Nanobody variants against a RelE/ParE family toxin

The target was a type II toxin-antitoxin system RelE/ParE family toxin from Bacteroidota: MTPSNIIWSPTARLTYFNILEYLNEKWTIKELKFFINRTETVIQNISIHPKLYSYSKESDIYKCVLVKQVSLFYIIKDEYVELLIFWDNRQDLTKLSNI

The starting binder was a 126-residue nanobody: QVQLQESGGGLVQAGGSLRLSCAASGRLVSFFPYGWYRQAPGKEREFVATITALDSTNYADSVKGRFTISRDNAKNTVYLQMNSLKPEDTAVYYCAATIHPTTGSQSRRERNYQYWGQGTQVTVSS

Computed backbone of the complex, before any changes:
Amino acid sequence: MTPSNIIWSPTARLTYFNILEYLNEKWTIKELKFFINRTETVIQNISIHPKLYSYSKESDIYKCVLVKQVSLFYIIKDEYVELLIFWDNRQDLTKLSNI
Amino acid sequence: QVQLQESGGGLVQAGGSLRLSCAASGRLVSFFPYGWYRQAPGKEREFVATITALDSTNYADSVKGRFTISRDNAKNTVYLQMNSLKPEDTAVYYCAATIHPTTGSQSRRERNYQYWGQGTQVTVSS
Repeated sequence: MTPSNIIWSPTARLTYFNILEYLNEKWTIKELKFFINRTETVIQNISIHPKLYSYSKESDIYKCVLVKQVSLFYIIKDEYVELLIFWDNRQDLTKLSNI
Repeated sequence: QVQLQESGGGLVQAGGSLRLSCAASGRLVSFFPYGWYRQAPGKEREFVATITALDSTNYADSVKGRFTISRDNAKNTVYLQMNSLKPEDTAVYYCAATIHPTTGSQSRRERNYQYWGQGTQVTVSS
């Protein structure tokens, strides 16, 4: 199986960085490193098996829960997978709709 | 804002060694993946080496066994130790960083790196 190319949207880059800042400020370095490693593993799984995770037929968007507090949303395109946003589940869902 | 500055380039005879440094500034830079790329005159920029946030490394076939990428997170500095240098290693060497994980062959793609240094010249004489 040929891995799909992974493209990070600007929003995905920004939200990922914001989560790293949060973890760096409020948690230990062990939790920060765990999150980085978990994210790398999930993205590798997506590149090999893009349809592995939860799917919304209404939006054509896929969702993976990375950790209890954070979900990754992505969409499958013809030649690549686009990462859309890292969502902190403790945030108000109305902030998600504004993206 | 991430800024990268390379140093340590110069002129060296074939068979010699150089150590390049890449000083990084900015928030969370110790957790970024980094790469070294090089560009010889008249050629496209090419992959040399990468190191992930978790210290996994990858090398171009042309430099395996001769070059070593490493980092010192206390100094926010990434290194490229270059041994057994050859004239074909002559190039401008660039340090690059990205704020997100890369995997496997994706780590070799320069388009995945958002931050780049100014480059440092390495010249290997025969």

The site was largely helical. The nanobody's CDR1 covered a hydrophobic patch formed by target Phe17, Leu20, Ile29, Leu32 and Ile36, while CDR2 met target Asn37. CDR3 lay across target Trp8, Arg13 and Tyr16, reaching Glu40, Gln44 and the toxin's N-terminal segment. Numbering is sequential along each chain and follows no antibody scheme. All structures and outcomes here were computed, and no affinity was measured. Each variant was made from and compared with the best design so far, called the template.

The first variant, Gln106Val, replaced a CDR3 glutamine that only grazed target Ser4, Asn5 and Ile6. It was disfavored by the calculation. No reliable complex emerged, and such faint original contacts did not explain the loss.

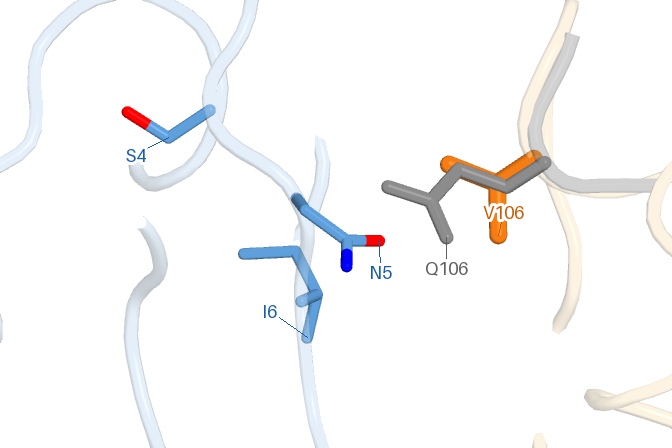
Gln106Val beside target Ser4, Asn5 and Ile6, with the old side chain gray, the new one orange and target residues blue. Here and below, any dashes link polar atoms that lie close in one sampled model; a bond that most other predictions lack is treated as absent in the text.

Leu28Arg/Thr103Asn/Gln106Leu changed that glutamine again, along with a CDR3 threonine resting on target Gln44 and a CDR1 leucine set among target Phe17, Leu20, Glu21 and Asn24. The variant was predicted to bind worse and could not be placed with confidence. A charge in the leucine's partly hydrophobic seat may have been costly, but the three effects were inseparable.

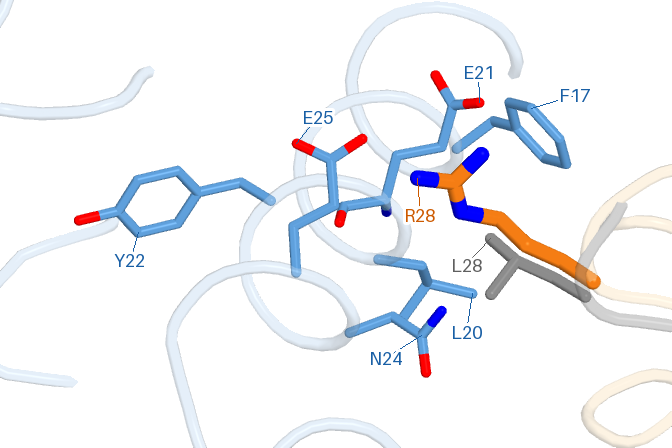
Leu28Arg, laid onto the template's pose, near target Phe17, Leu20, Glu21 and Asn24.

Ser107Arg lengthened a CDR3 residue that had no consistent contact with the toxin. The result was a large predicted gain, and this became the template. The arginine only brushed target Glu40, but hydrogen bonds appeared from the binder's Gly104 backbone to target Gln44 and from binder Gln106 to the backbone of target Ile6. Attraction to the glutamate may have helped settle the whole loop.

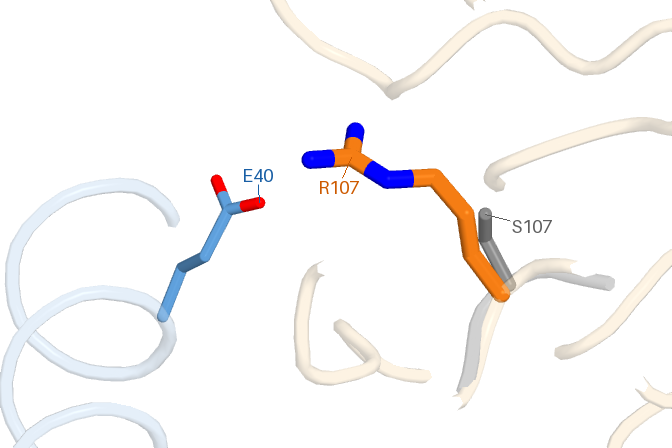
Ser107Arg beside target Glu40.

Thr102Leu/Arg107Tyr/Gln114Asp altered three CDR3 positions. The threonine had lightly touched target Glu40 and Ile43, the arginine had skimmed Glu40, and the glutamine had lain against target Arg13. The combination was computed to be favorable, and all three substitutions were carried forward. Leu102 remained peripheral, Tyr107 hydrogen-bonded to target Glu40, and Asp114 formed a salt bridge with target Arg13, which also gained a hydrogen bond with binder His100. These polar pairings plausibly outweighed packing lost at target Asn5, Phe17 and Thr39, though no single substitution could be credited.

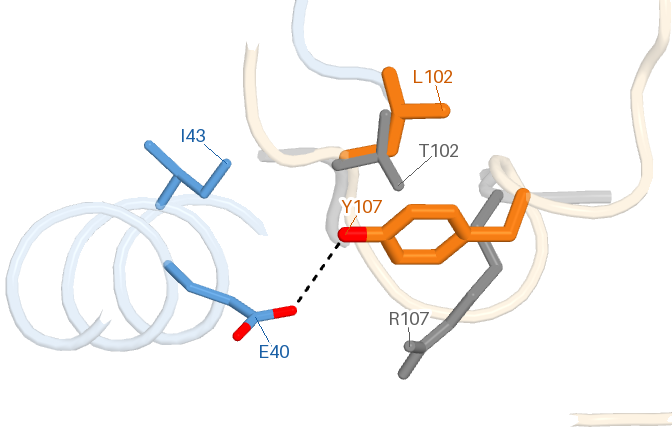
Thr102Leu and Arg107Tyr with target Glu40 and Ile43.

In Tyr34Phe/His100Asp/Gln106Ser, the CDR1 tyrosine had made no lasting contact, whereas the CDR3 histidine had nestled against target Trp8, Arg13 and Tyr16, hydrogen-bonding to the first two. The glutamine had bonded to the target's Ile6 backbone. The calculation strongly disfavored this variant and gave no dependable structure. Exchanging a well-packed ring for a short carboxylate was a likely cause, although the other substitutions may have contributed.

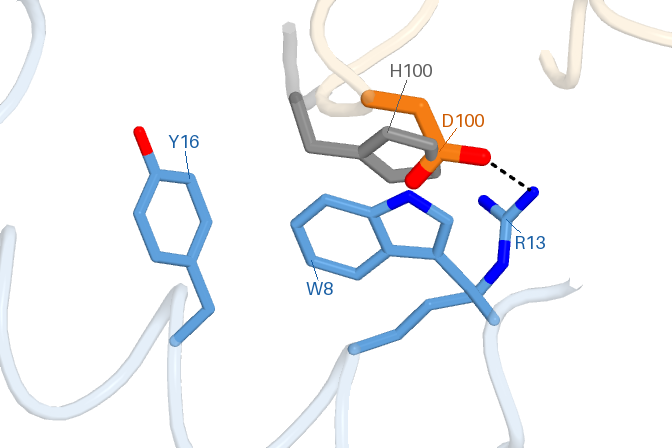
His100Asp among target Trp8, Arg13 and Tyr16.

Gln106His put a ring in place of the amide that hydrogen-bonded to the backbone of target Ile6. This brought a predicted loss. The histidine packed against and bonded to target Asn5 instead, and binder Leu54 lost contact with target Lys33. The new bond apparently did not make up for the one to the target's strand.

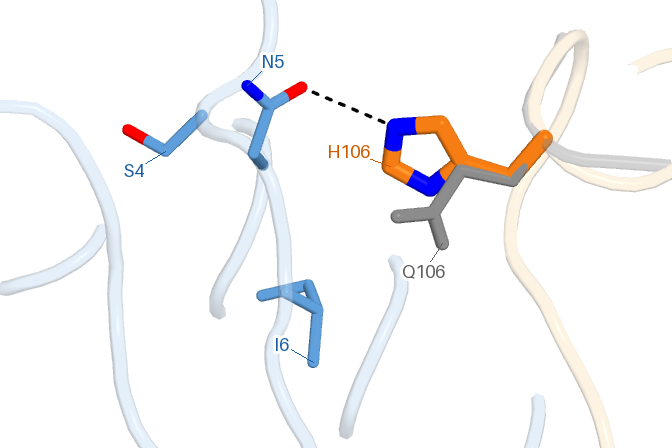
Gln106His next to target Ser4, Asn5 and Ile6.

Ile99Gln/Gln106Ile/Asp114Glu replaced the same glutamine and two CDR3 partners of target Arg13, the isoleucine packed against it and the aspartate paired with it. The variant was predicted to bind much worse. Glu114 kept the salt bridge, Gln99 reached target Phe17 and the Arg13 backbone, and Ile106 met target Asn5. However, binder His100 and Tyr107 lost their hydrogen bonds to target Arg13 and Glu40, respectively. The loop may have traded useful contacts for poorer ones.

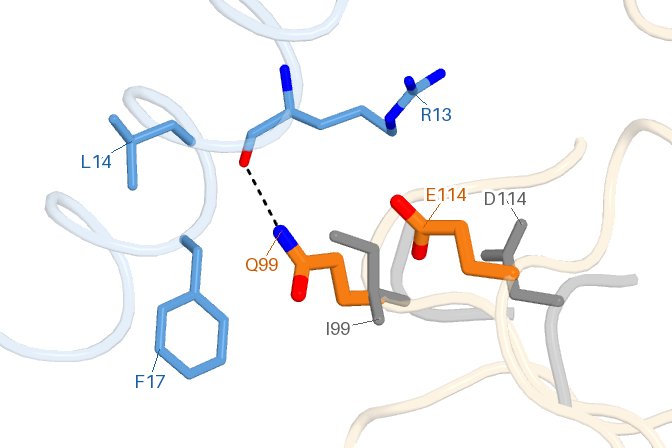
Ile99Gln and Asp114Glu with target Arg13, Leu14 and Phe17.

Leu54Gln made a CDR2 side chain polar where it had leaned on target Lys33 and Asn37. It was computed to be strongly unfavorable. The glutamine still touched Asn37 and added a hydrogen bond to target Glu40, but it left Lys33, and binder Ala53 came off target Ile36. A bond competing with water was probably poor payment for that packing.

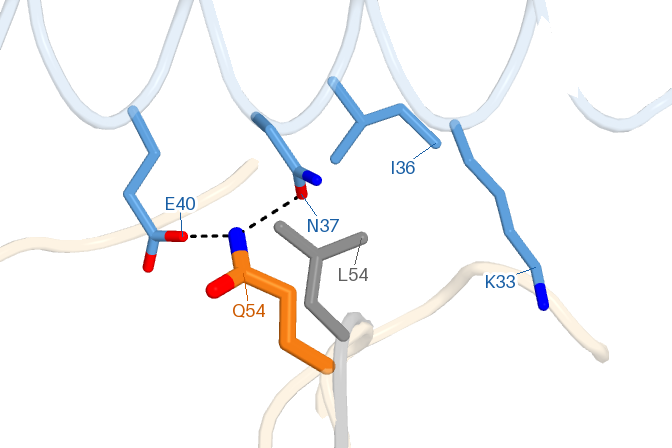
Leu54Gln facing target Lys33, Ile36, Asn37 and Glu40.

Leu28Tyr introduced an aromatic ring where the CDR1 leucine had contacted target Phe17, Leu20, Glu21 and Asn24. A large predicted loss followed. The tyrosine retained only Phe17 and Glu21, while binder Phe31 shifted from target Ile29 and Ile36 to Leu20 and Asn24. The ring seemed too bulky for this seat, disturbing the neighboring packing as well.

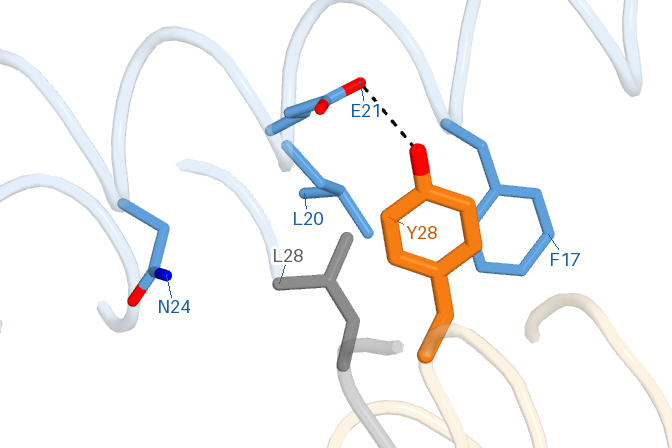
Leu28Tyr among target Phe17, Leu20, Glu21 and Asn24.

Leu54Tyr made the same exchange in CDR2, at the leucine lying on target Lys33 and Asn37. This variant was heavily disfavored by the calculation. The tyrosine kept only the Asn37 contact, suggesting that a flat ring could not fit against the lysine as the branched leucine had.

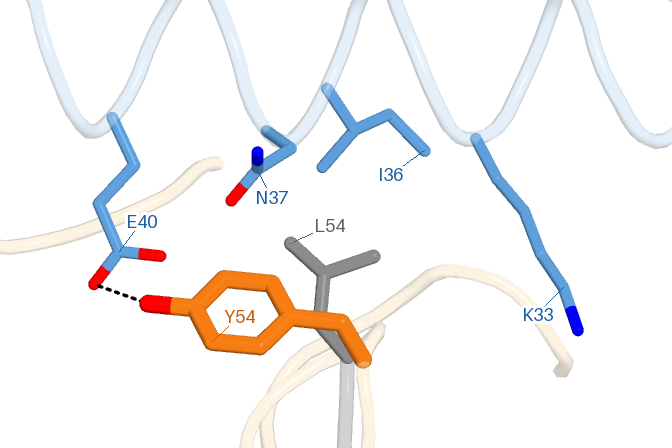
Leu54Tyr opposite target Lys33, Ile36, Asn37 and Glu40.

His100Arg replaced only the CDR3 histidine held by target Trp8, Arg13 and Tyr16. Binding was predicted to be much worse, and no trustworthy arrangement of the two proteins emerged. A longer, positively charged side chain would probably crowd this spot and repel the target's arginine.

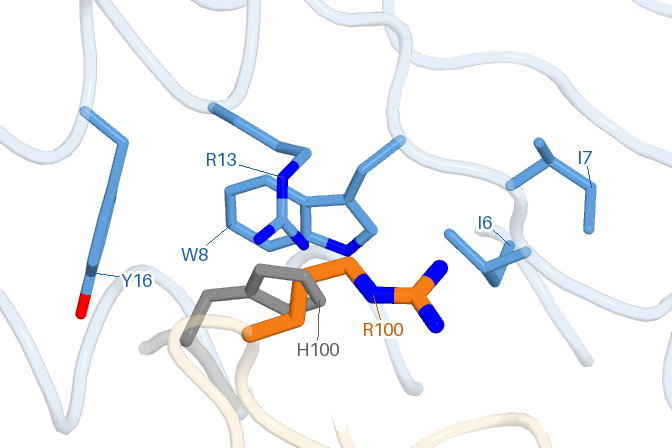
His100Arg, laid onto the template's pose, near target Trp8, Arg13 and Tyr16.

Leu28Tyr/Tyr107His/Asp114Tyr changed the leucine on the target's Phe17 patch, the tyrosine bonded to target Glu40 and the aspartate paired with target Arg13. Together they were computed to be highly unfavorable, leaving the binding geometry uncertain. Leu28Tyr had already been costly alone, and removing the aspartate's charge plausibly added to the damage.

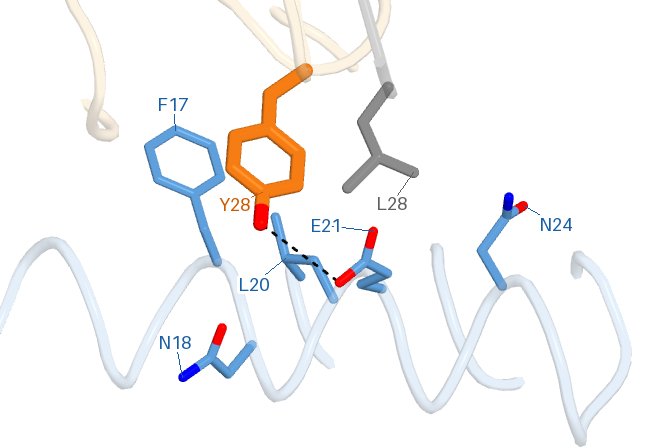
Leu28Tyr with target Phe17, Asn18, Leu20, Glu21 and Asn24.

His100Met put a flexible, nonpolar chain in place of the ring that touched target Tyr16 and hydrogen-bonded to target Trp8 and Arg13. The predicted loss was large. Methionine still packed against Trp8 and Arg13 but made neither bond and missed Tyr16. Binder Tyr107 also let go of target Glu40, although binder Ile99 regained target Phe17. Hydrophobic bulk alone appeared insufficient here.

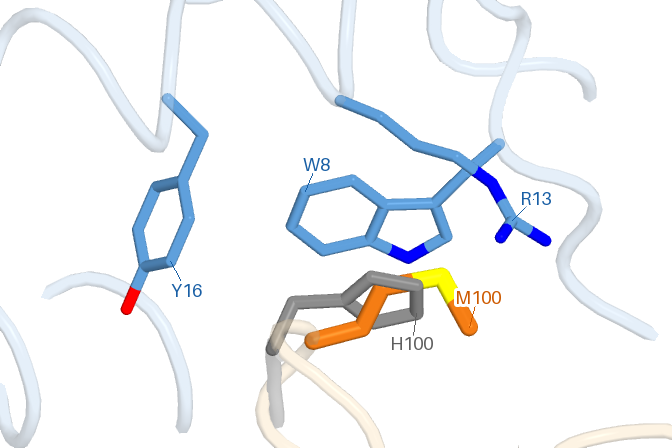
His100Met against target Trp8, Arg13 and Tyr16.

Leu54Asn swapped the leucine on target Lys33 and Asn37 for an amide of similar size. It was predicted to bind worse. The asparagine hydrogen-bonded to target Asn37 and Glu40, yet the Lys33 contact disappeared, as did that of binder Ala53 with target Ile36. Its bonds may have softened the penalty relative to glutamine and tyrosine, but all three gave up some of leucine's packing.

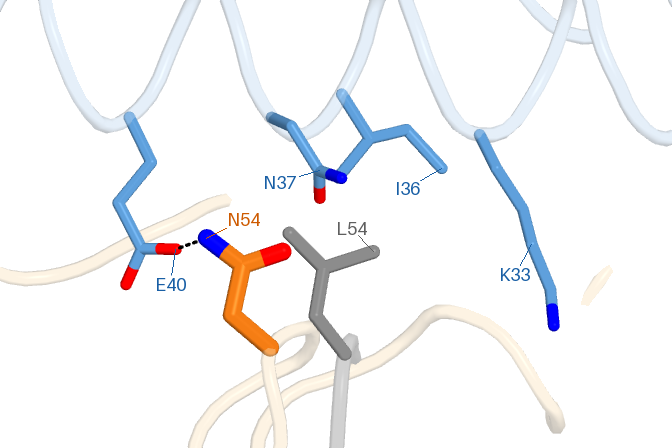
Leu54Asn beside target Lys33, Ile36, Asn37 and Glu40.

Gln106Arg added length and charge to the residue bonded to the backbone of target Ile6. The calculation strongly disfavored it. With no convincing model of the complex, the cause was uncertain, though arginine may have been unable to reproduce the amide's bonding geometry.

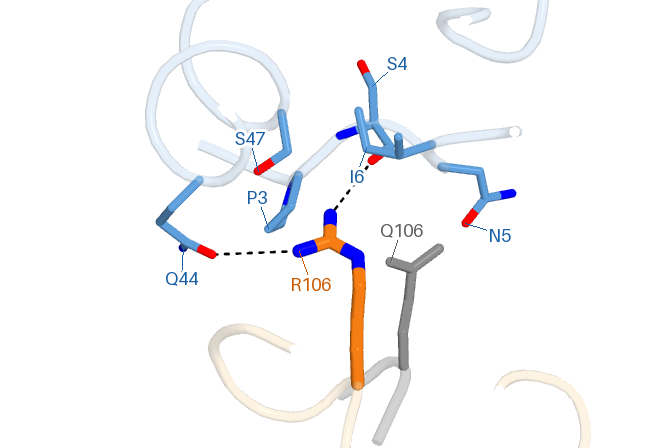
Gln106Arg near target Ser4, Asn5, Ile6, Gln44 and Ser47.

Gly104Ser added a small side chain to a CDR3 position that, in this template, only just reached target Gln44. It was favored by the calculation and was kept. The serine's backbone hydrogen-bonded to Gln44, binder Pro101 regained target Thr39, and binder Thr103 packed against target Ile6, although binder His100 lost its bond to target Trp8. Because the new bond came from the backbone, serine may have acted by restricting the loop's conformation.

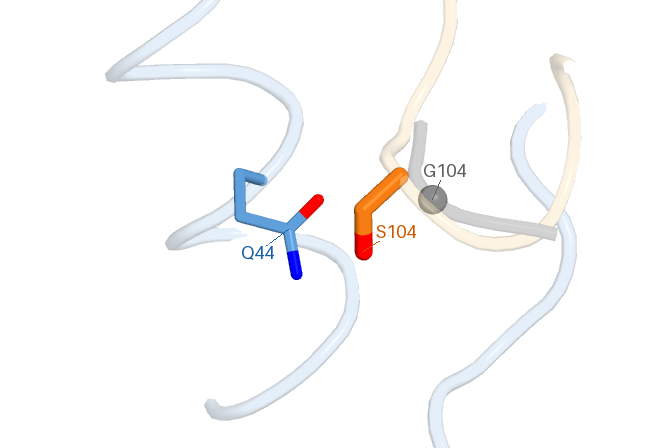
Gly104Ser beside target Gln44.

The best design overall carried Thr102Leu/Gly104Ser/Ser107Tyr/Gln114Asp relative to the start, and was predicted to bind far better, with a confidently modelled interface: QVQLQESGGGLVQAGGSLRLSCAASGRLVSFFPYGWYRQAPGKEREFVATITALDSTNYADSVKGRFTISRDNAKNTVYLQMNSLKPEDTAVYYCAATIHPLTSSQYRRERNYDYWGQGTQVTVSS

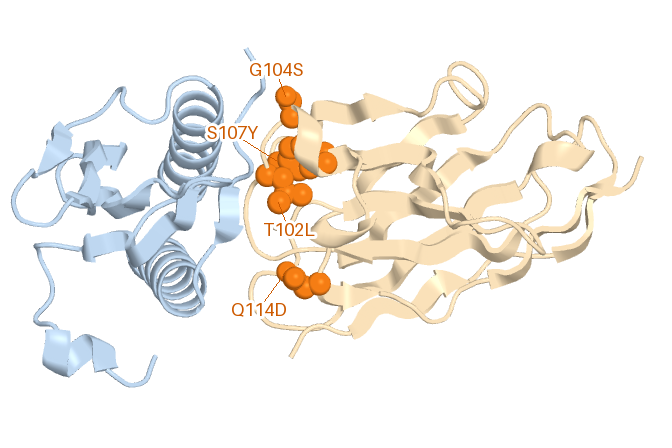
The whole final complex, with the target pale blue, the binder pale orange and side chains that differ from the start as orange spheres.

Against this toxin, the predictions favored close-fitting hydrophobic side chains in CDR1 and CDR2. Binder Leu28, Phe31 and Phe32 covered the helical patch, flanked by a salt bridge from binder Arg27 to target Glu21, while binder Ala53 and Leu54 lay on target Ile36, Lys33 and Asn37. Tyrosine was disfavored in place of either leucine, as were amides at position 54, even when they added hydrogen bonds.

In CDR3, the predictions favored histidine at 100, beside Pro101, on the surface around target Trp8 and Tyr16, and glutamine at 106 for the backbone of target Ile6. They preferred serine to glycine at 104. As part of one combination, they also favored a hydrogen-bonding tyrosine at 107 for target Glu40 and an acidic residue at 114 for target Arg13. Binder His100 and Gln106 were best left alone, since every variant that replaced either brought a predicted loss.